A nanobody against a Mucoraceae ribosomal protein/NADH dehydrogenase domain-containing protein

The starting design is a 123-residue nanobody that rests its CDR1 and CDR3 loops across a helix and a neighbouring strand of the target, a ribosomal protein/NADH dehydrogenase domain-containing protein from Mucoraceae. Every structure and outcome described here is computed, and none comes from measurement.

Target sequence: MSAFKSQLKGLKELRLQFCQTSPSSSGLRDFVAKNYVDIKKVNPELPILVREASGVEARAFARFDKGIERKVSLNNASAQDIENALAQLVKSA

Starting design: EVQLVESGGGLVKPGGSLRLSCAASGFTVSSFWTAWFRQAPGKEREFVSAISPSGSTYYARSVKGRFTISRDNAKNSLYLQMNSLRAEDTAVYYCAAQVGEDDPRDPKFYDYWGQGTLVTVSS

Backbone model:
Amino acid sequence: MSAFKSQLKGLKELRLQFCQTSPSSSGLRDFVAKNYVDIKKVNPELPILVREASGVEARAFARFDKGIERKVSLNNASAQDIENALAQLVKSA
Amino acid sequence: EVQLVESGGGLVKPGGSLRLSCAASGFTVSSFWTAWFRQAPGKEREFVSAISPSGSTYYARSVKGRFTISRDNAKNSLYLQMNSLRAEDTAVYYCAAQVGEDDPRDPKFYDYWGQGTLVTVSS
């Protein structure tokens, strides 16, 4: 079930950070591979920054109005936990 | 669908013990910050204890040394062992989970909440 089926009110930027090779990032890496195109189709004006770097822990950052930012660690997270976490992350104001 | 269901509340005499349970479904309990909060009648919801994804534990000063938070990943459950109970521990106890990495003591950052279980400490 896609958390990004509708336009996300108040969300200014989504940043997804992970290691391109580590097993601890595999959940987020797979999520991006599966879902990026669909998310952009529904949110064409939303900046989605995919940052791959060696050795980094998997994390997501959501920036909202008034400079509010929220983050979550997705290191070693299951596919279901990543879906739940990102759904809540992008809904938070 | 994420659900948190508390159980184990009841009536207990001062000095007694209770163990609260929180069964989680729809998410892995060790992936998020999870916590116990409580609310006495007429008072604001207050922090009791939290456990991080890595297993670090935190306690309100009023319960430290008497309460122990733990989790059982095989049962996907969070627990609160409450010993040396006092009348002032009487409250509805809530299990909660936070997606983010924000202040674990602040209820406003918790995204998922259970329905609560009543603990009454009385003679």
């Amino acid at each position: 079930m896609s958390a990004f089926k509708s336009q996300l009110k108040g969300l200014k930027e989504l940043r997804l950070q992970f290691c391109q090779t580590s097993p601890s990032s595999s959940g987020l890496r797979d999520f991006v591979a599966k879902n990026y195109v669909d998310i952009k189709k529904v949110n064409p004006e939303l900046p989605i920054l995919v940052r791959e770097a060696s050795g980094v822990e998997a994390r997501a950052f959501a920036r909202f109005d008034k400079g509010i930012e929220r983050k979550v660690s997705l290191n070693n997270a299951s596919a279901q936990d990543i879906e739940n976490a990102l759904a809540q992350l992008v809904k938070s104001a | 669908e994420v659900q948190l269901v508390e159980s184990g509340g009841g009536l207990v005499k001062p000095g007694g013990s209770l163990r609260l349970s929180c069964a989680a479904s729809g998410f892995t309990v060790s992936s998020f910050w999870t916590a116990w909060f409580r609310q006495a009648p007429g008072k604001e919801r207050e922090f009791v204890s939290a456990i991080s994804p890595s297993g670090s534990t935190y306690y309100a000063r009023s319960v430290k040394g008497r309460f122990t938070i733990s989790r059982d990943n095989a049962k996907n459950s969070l627990y609160l062992q409450m010993n040396s109970l006092r009348a002032e521990d009487t409250a509805v106890y809530y299990c909660a989970a936070q997606v983010g990495e924000d202040d674990p003591r602040d209820p406003k950052f918790y995204d998922y909440w259970g329905q609560g279980t009543l603990v009454t400490v009385s003679s």

Numbering is sequential along each chain and follows no antibody scheme. In CDR1, binder T28, S31 and F32 gather around D81 of the target helix, and the backbone of G26 hydrogen-bonds to target N84. Binder V99 and Y112 meet the same helix at Q88. Binder E101 runs along target strand residues K71 to S73 and forms a salt bridge with target R59, while binder D102 and D111 pair with target R70. Each trial is compared with the baseline, the best design so far, which is initially this one.

Trial 1 changes Q to N at position 98, in CDR3, and comes out far behind in the prediction. Binder Q98 has no stable contact with the target, yet shortening it by one carbon leaves the nanobody without a reliable placement. The contacts do not explain why.

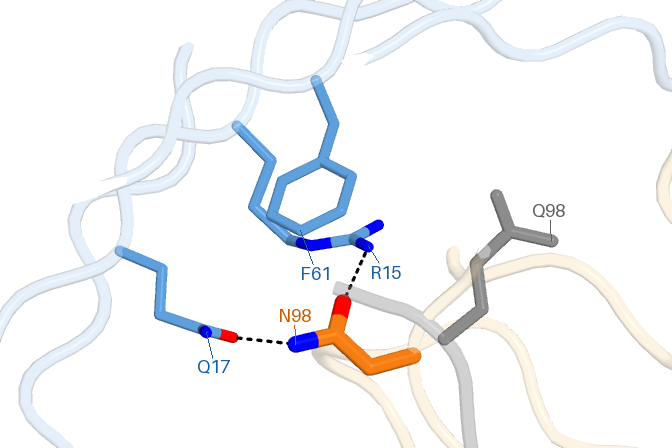
Q to N at position 98, with the old side chain in gray, the new one in orange, and target R15, Q17 and F61 in blue. Here and below, any dashes link polar atoms that lie close in one sampled model; the text goes by what most predictions agree on, which may be fewer bonds.

Trial 2 combines Y to E at position 58 with D to F at position 111, and the prediction puts it far behind. Binder Y58, in CDR2, makes no lasting contact, whereas D111 pairs with target R70 and rests against Q88. Phenylalanine cannot keep that salt bridge, but the new binding arrangement is uncertain and either replacement could be responsible.

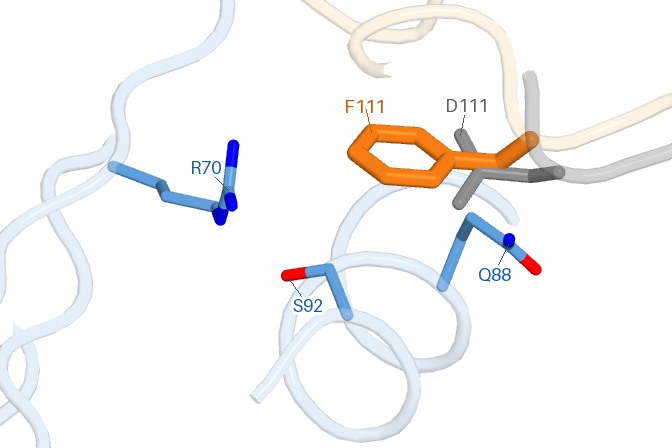
D to F at position 111, with target R70, Q88 and S92.

In trial 3, D to T at position 102 falls far behind the baseline. The binder's aspartate forms a salt bridge with target R70, and with neutral threonine no dependable pose emerges. This suggests that the charge pair helps hold CDR3 in place.

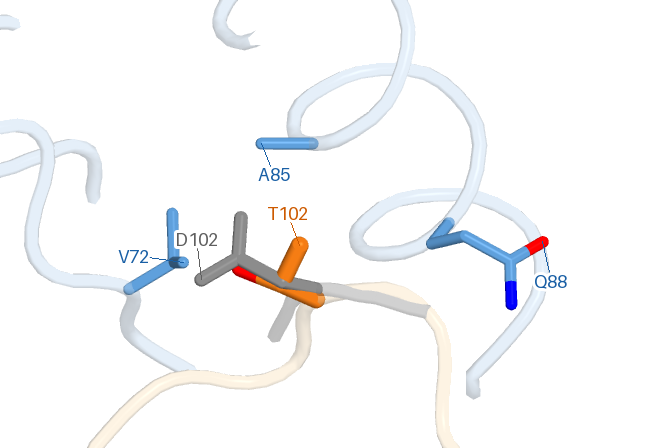
D to T at position 102, with target V72, A85 and Q88.

Trial 4 makes two replacements, G to K at position 26 and G to H at position 100, and lands far behind. Binder G26 bonds through its backbone to target N84, and G100 only grazes target R70, K71 and V72. Larger side chains might crowd the interface or alter the loops, but the variant cannot be placed reliably and the two effects are not separable.

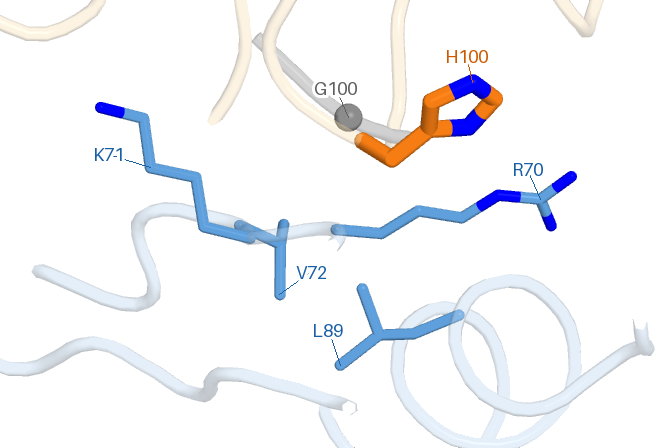
G to H at position 100, with target R70, K71, V72 and L89.

With F to K at position 109, trial 5 comes out behind in the prediction. Binder F109 hydrogen-bonds to target R70 through its backbone, which lysine could do in principle. The pose nevertheless becomes uncertain, perhaps because the aromatic ring helps support the shape of CDR3.

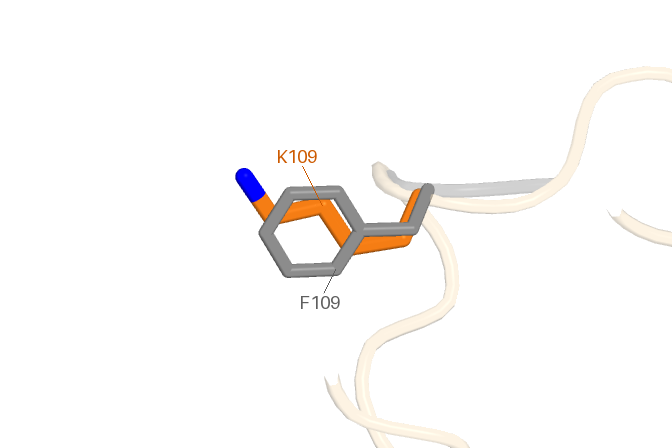
F to K at position 109, with no target residue near enough to draw.

Trial 6 changes E to R at position 101 and ends far behind. Binder E101 pairs backbone to backbone with target K71, bonds to the backbone of S73 and forms the salt bridge with R59. Arginine would bring a positive charge toward R59, a plausible reason why the variant finds no convincing pose.

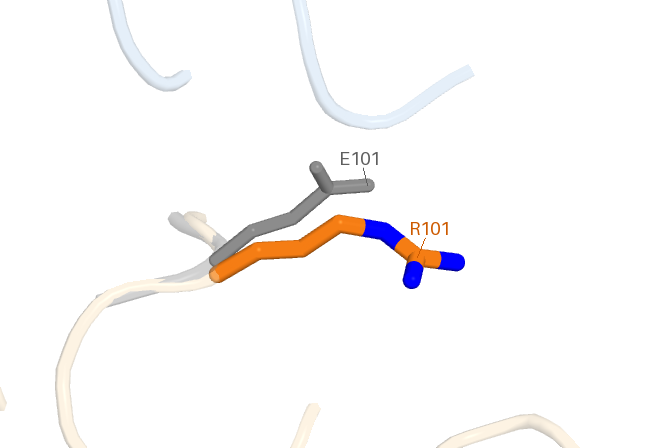
E to R at position 101, with no target residue within drawing range.

The replacement in trial 7, F to W at position 27, puts the design far behind. Binder F27 only brushes target D81 and N84, so little direct contact is at stake, yet the placement becomes unreliable. Phenylalanine may serve mainly to shape CDR1, a role that the larger ring might fill poorly.

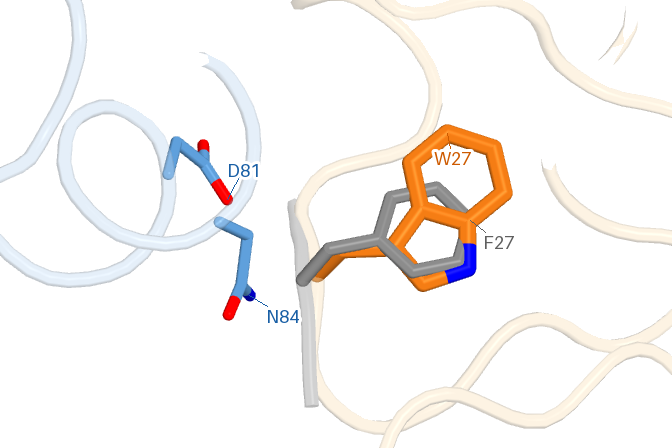
F to W at position 27, with target D81 and N84.

Trial 8 pairs E to N at position 101 with D to Y at position 102, and comes out far behind in the prediction. The binder gives up the acids that pair with target R59 and R70, and no clear pose remains. The result agrees with the single replacements at these positions.

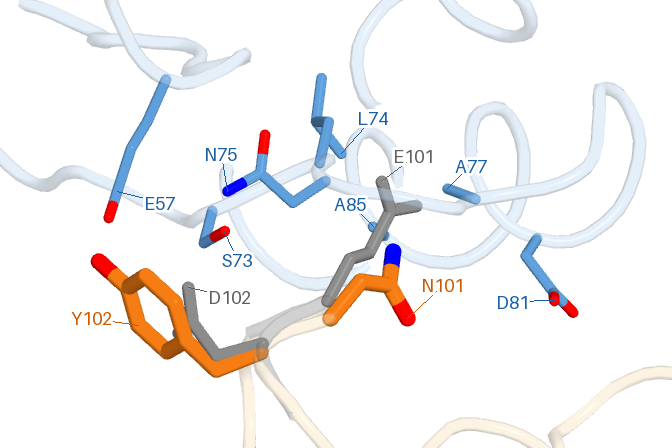
E to N at position 101 and D to Y at position 102, with target residues including E57, S73, N75 and D81.

In trial 9, G to H at position 26 together with F to S at position 109 falls far behind. Both original binder residues use backbone hydrogen bonds, to target N84 and R70 respectively, and the variant's contacts are uncertain. A change in loop shape is a possible cause, although it cannot be assigned to either position.

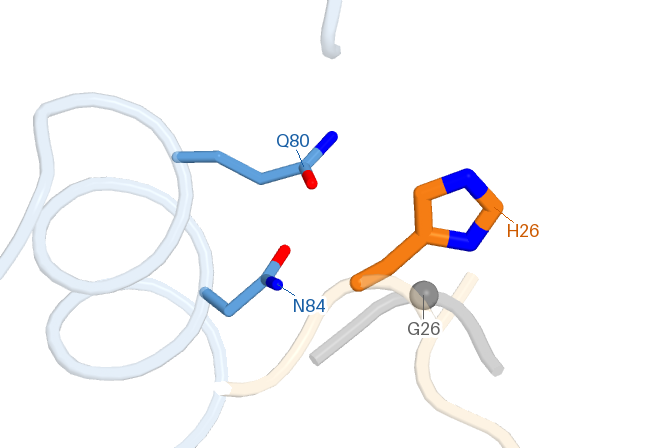
G to H at position 26, with target Q80 and N84.

Trial 10 changes V to F at position 29, and the prediction places it far behind. Binder V29 does not consistently touch the target, and the phenylalanine variant has no trustworthy pose. The effect may be indirect, with a bulky, rigid ring disturbing the packing of CDR1.

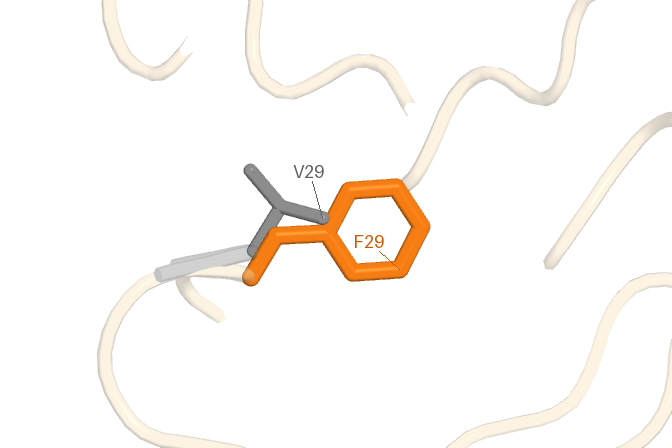
V to F at position 29, with no target residue near enough to show.

With E to S at position 101, trial 11 comes out far behind. Serine keeps the backbone groups that pair with target K71, but lacks the reach and charge to engage R59, and the pose is left in doubt. Together with trial 6, this suggests that the glutamate side chain itself matters.

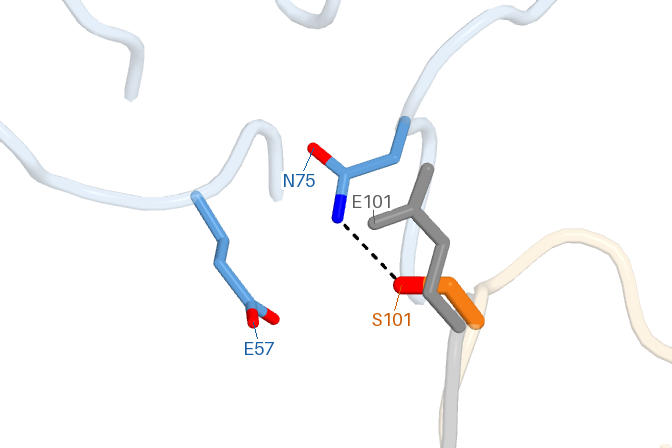
E to S at position 101, with target E57 and N75.

Trial 12 joins D to Q at position 102 with Y to S at position 112, and finishes far behind. These replacements remove a charge that pairs with target R70 and a ring that lies against target Q88, leaving no well-defined complex. Losing the charge could be enough, judging by trial 3, but the share of position 112 is unknown.

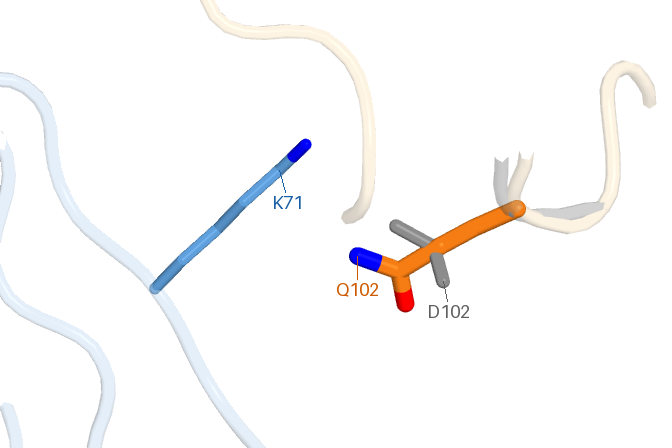
D to Q at position 102, with target K71.

Trial 13 combines V to L at position 29 with G to V at position 100, and comes out far ahead in the prediction. Binder L29, like the valine before it, makes no stable target contact. Where G100 only grazes the strand, V100 nestles among target R70, V72, Q88, L89 and S92. A compact hydrophobic side chain appears to fill the space between strand and helix, although this trial does not isolate its contribution.

The nanobody also shifts. Binder S31 trades its hydrogen bond with target D81 for one with the backbone of N75, and binder P53 comes against target S73. Binder E101 gains a hydrogen bond to target S73 while leaving V72, and binder G26 loses its bond to target N84. Both replacements are carried into the new baseline.

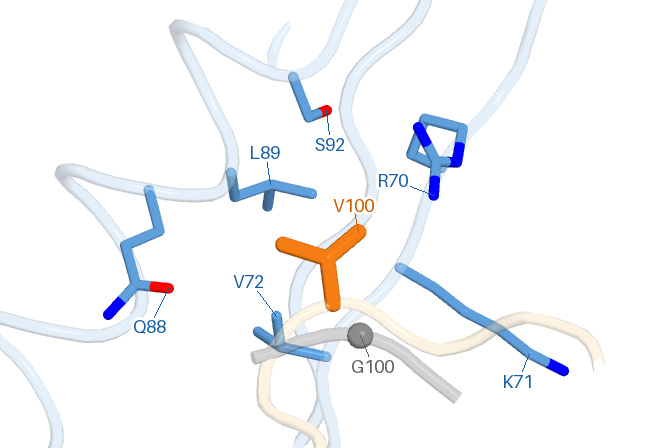
G to V at position 100, with target R70, K71, V72, Q88, L89 and S92.

In trial 14, V to S at position 99 and E to Y at position 101 together fall far behind the new baseline. Binder V99 lies against target A85 and Q88, and E101 bonds to target K71 and S73. The variant surrenders both a nonpolar side chain and an acid, and its placement is unreliable. Either loss could account for this.

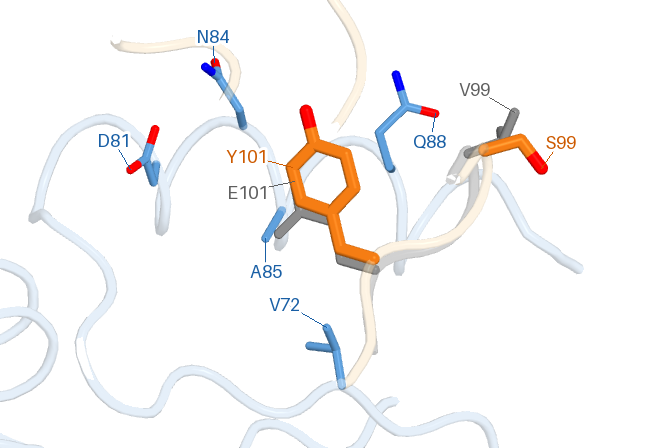
V to S at position 99 and E to Y at position 101, with target V72, D81, N84, A85 and Q88.

Trial 15 changes S to V at position 31 and comes out ahead. Binder S31 hydrogen-bonds to the backbone of target N75 and touches A77, whereas valine sits against target L74 and A77. Nonpolar contact seems to suit this target loop better than the hydrogen bond, even though binder V100 loses touch with target V72. V31 joins L29 and V100 in the baseline.

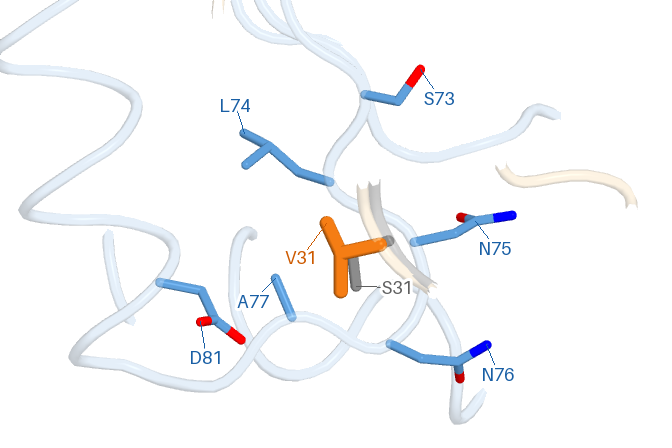
S to V at position 31, with target S73 through A77 and D81.

With F to S at position 32, trial 16 drops far behind in the prediction. The ring of binder F32 covers target D81 and A85, while serine makes no lasting contact, and neighbouring V31 comes away from target L74. New contacts from binder V100 to target V72 and binder Y112 to target N84 apparently cannot make up for the exposed helix surface.

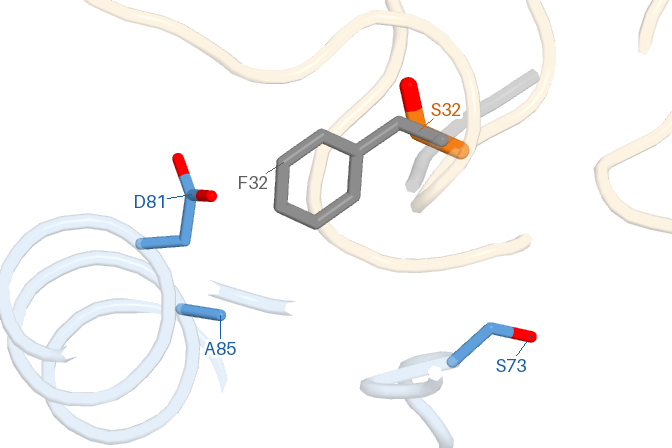
F to S at position 32, with target S73, D81 and A85.

Trial 17 pairs T to N at position 28 with Y to L at position 112, and ends far behind. Binder T28 hydrogen-bonds to target D81 through both backbone and side chain, and asparagine keeps only the side-chain bond. Binder Y112 hydrogen-bonds to target Q88 in this baseline, whereas leucine has no stable contact. Both replacements remove links to the helix, so neither can be singled out.

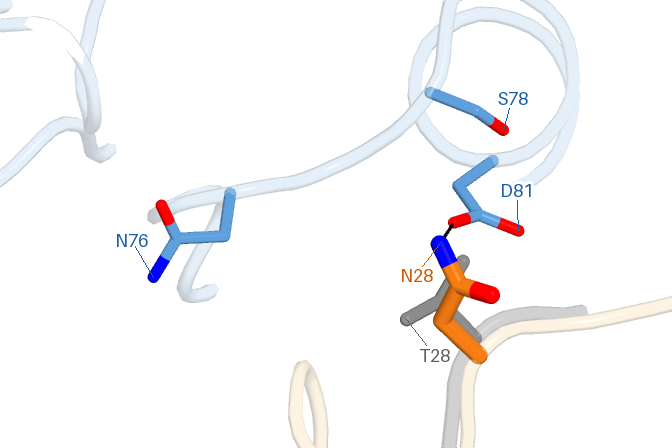
T to N at position 28, with target N76, S78 and D81.

In trial 18, V to A at position 100 comes out far behind. Alanine still touches target R70 but no longer reaches Q88, L89 or S92. Binder F32 and V99 move against target V72, while binder E101 loses a hydrogen bond to target S73 and binder D102 loses its salt bridge with target R70. Because L29 is retained, this trial shows that V100 matters in its own right, probably by bridging strand and helix.

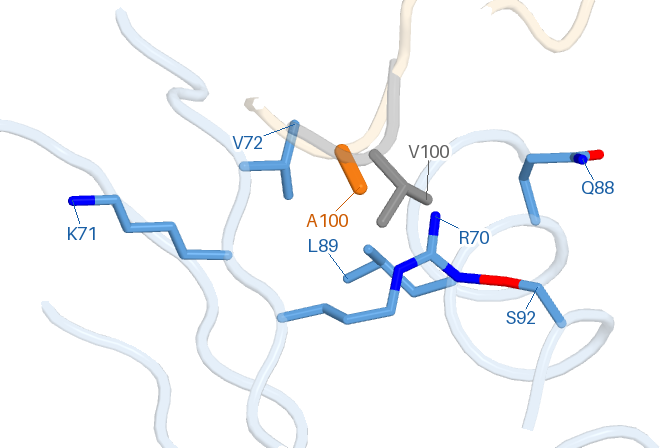
V to A at position 100, with target R70, K71, V72, Q88, L89 and S92.

Trial 19 changes F to E at position 27, and the prediction puts it behind. Binder F27 only skims target D81. Glutamate touches and hydrogen-bonds to target N84, but brings its negative charge close to D81. Binder V100 regains target V72, while F32 leaves target A85 and E101 loses a bond to target S73. Repulsion may contribute, as may the loss of the loop-shaping role suggested by trial 7.

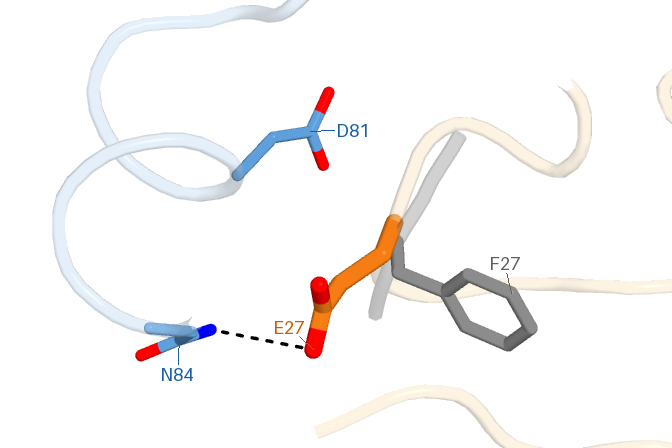
F to E at position 27, with target D81 and N84.

The best design overall is that of trial 15, which carries V to L at position 29, S to V at position 31 and G to V at position 100. It comes out far ahead of the starting design in the prediction, and its interface is modelled with confidence.

Final design: EVQLVESGGGLVKPGGSLRLSCAASGFTLSVFWTAWFRQAPGKEREFVSAISPSGSTYYARSVKGRFTISRDNAKNSLYLQMNSLRAEDTAVYYCAAQVVEDDPRDPKFYDYWGQGTLVTVSS

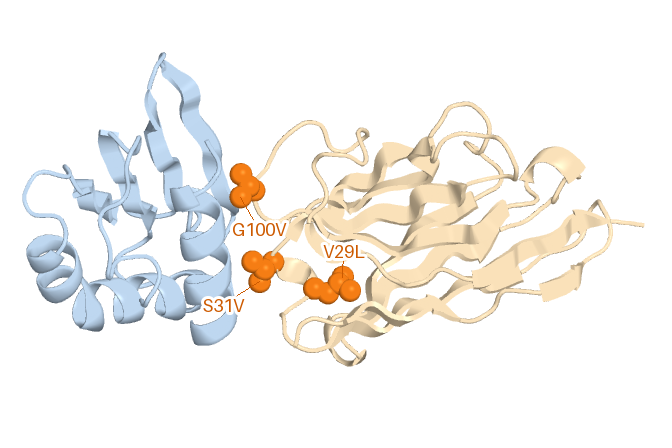
The final complex, with the target in pale blue, the binder in pale orange and the side chains that differ from the start as orange spheres.

Against this target, the predictions favor a binder that combines acidic side chains at the strands with compact nonpolar ones nearby. In CDR3, that means glutamate at 101 for target R59, K71 and S73, aspartate at 102 for target R70, and valine at 100 between strand and helix. In CDR1, they favor valine at 31 against target L74 and A77, and phenylalanine at 32 over target D81 and A85. Binder T28 and Y112 add hydrogen bonds to target D81 and Q88, while binder V99 and P53 rest on the helix and on target S73, respectively, although none of these is tested alone.

The predictions disfavor removing the negative charge at binder position 101 or 102, shrinking the side chain at 32 or 100, and placing an acid at 27 beside target D81. Positions with little or no side-chain contact also call for care, since tryptophan at 27, phenylalanine at 29, asparagine at 98 and lysine at 109 each put the design behind.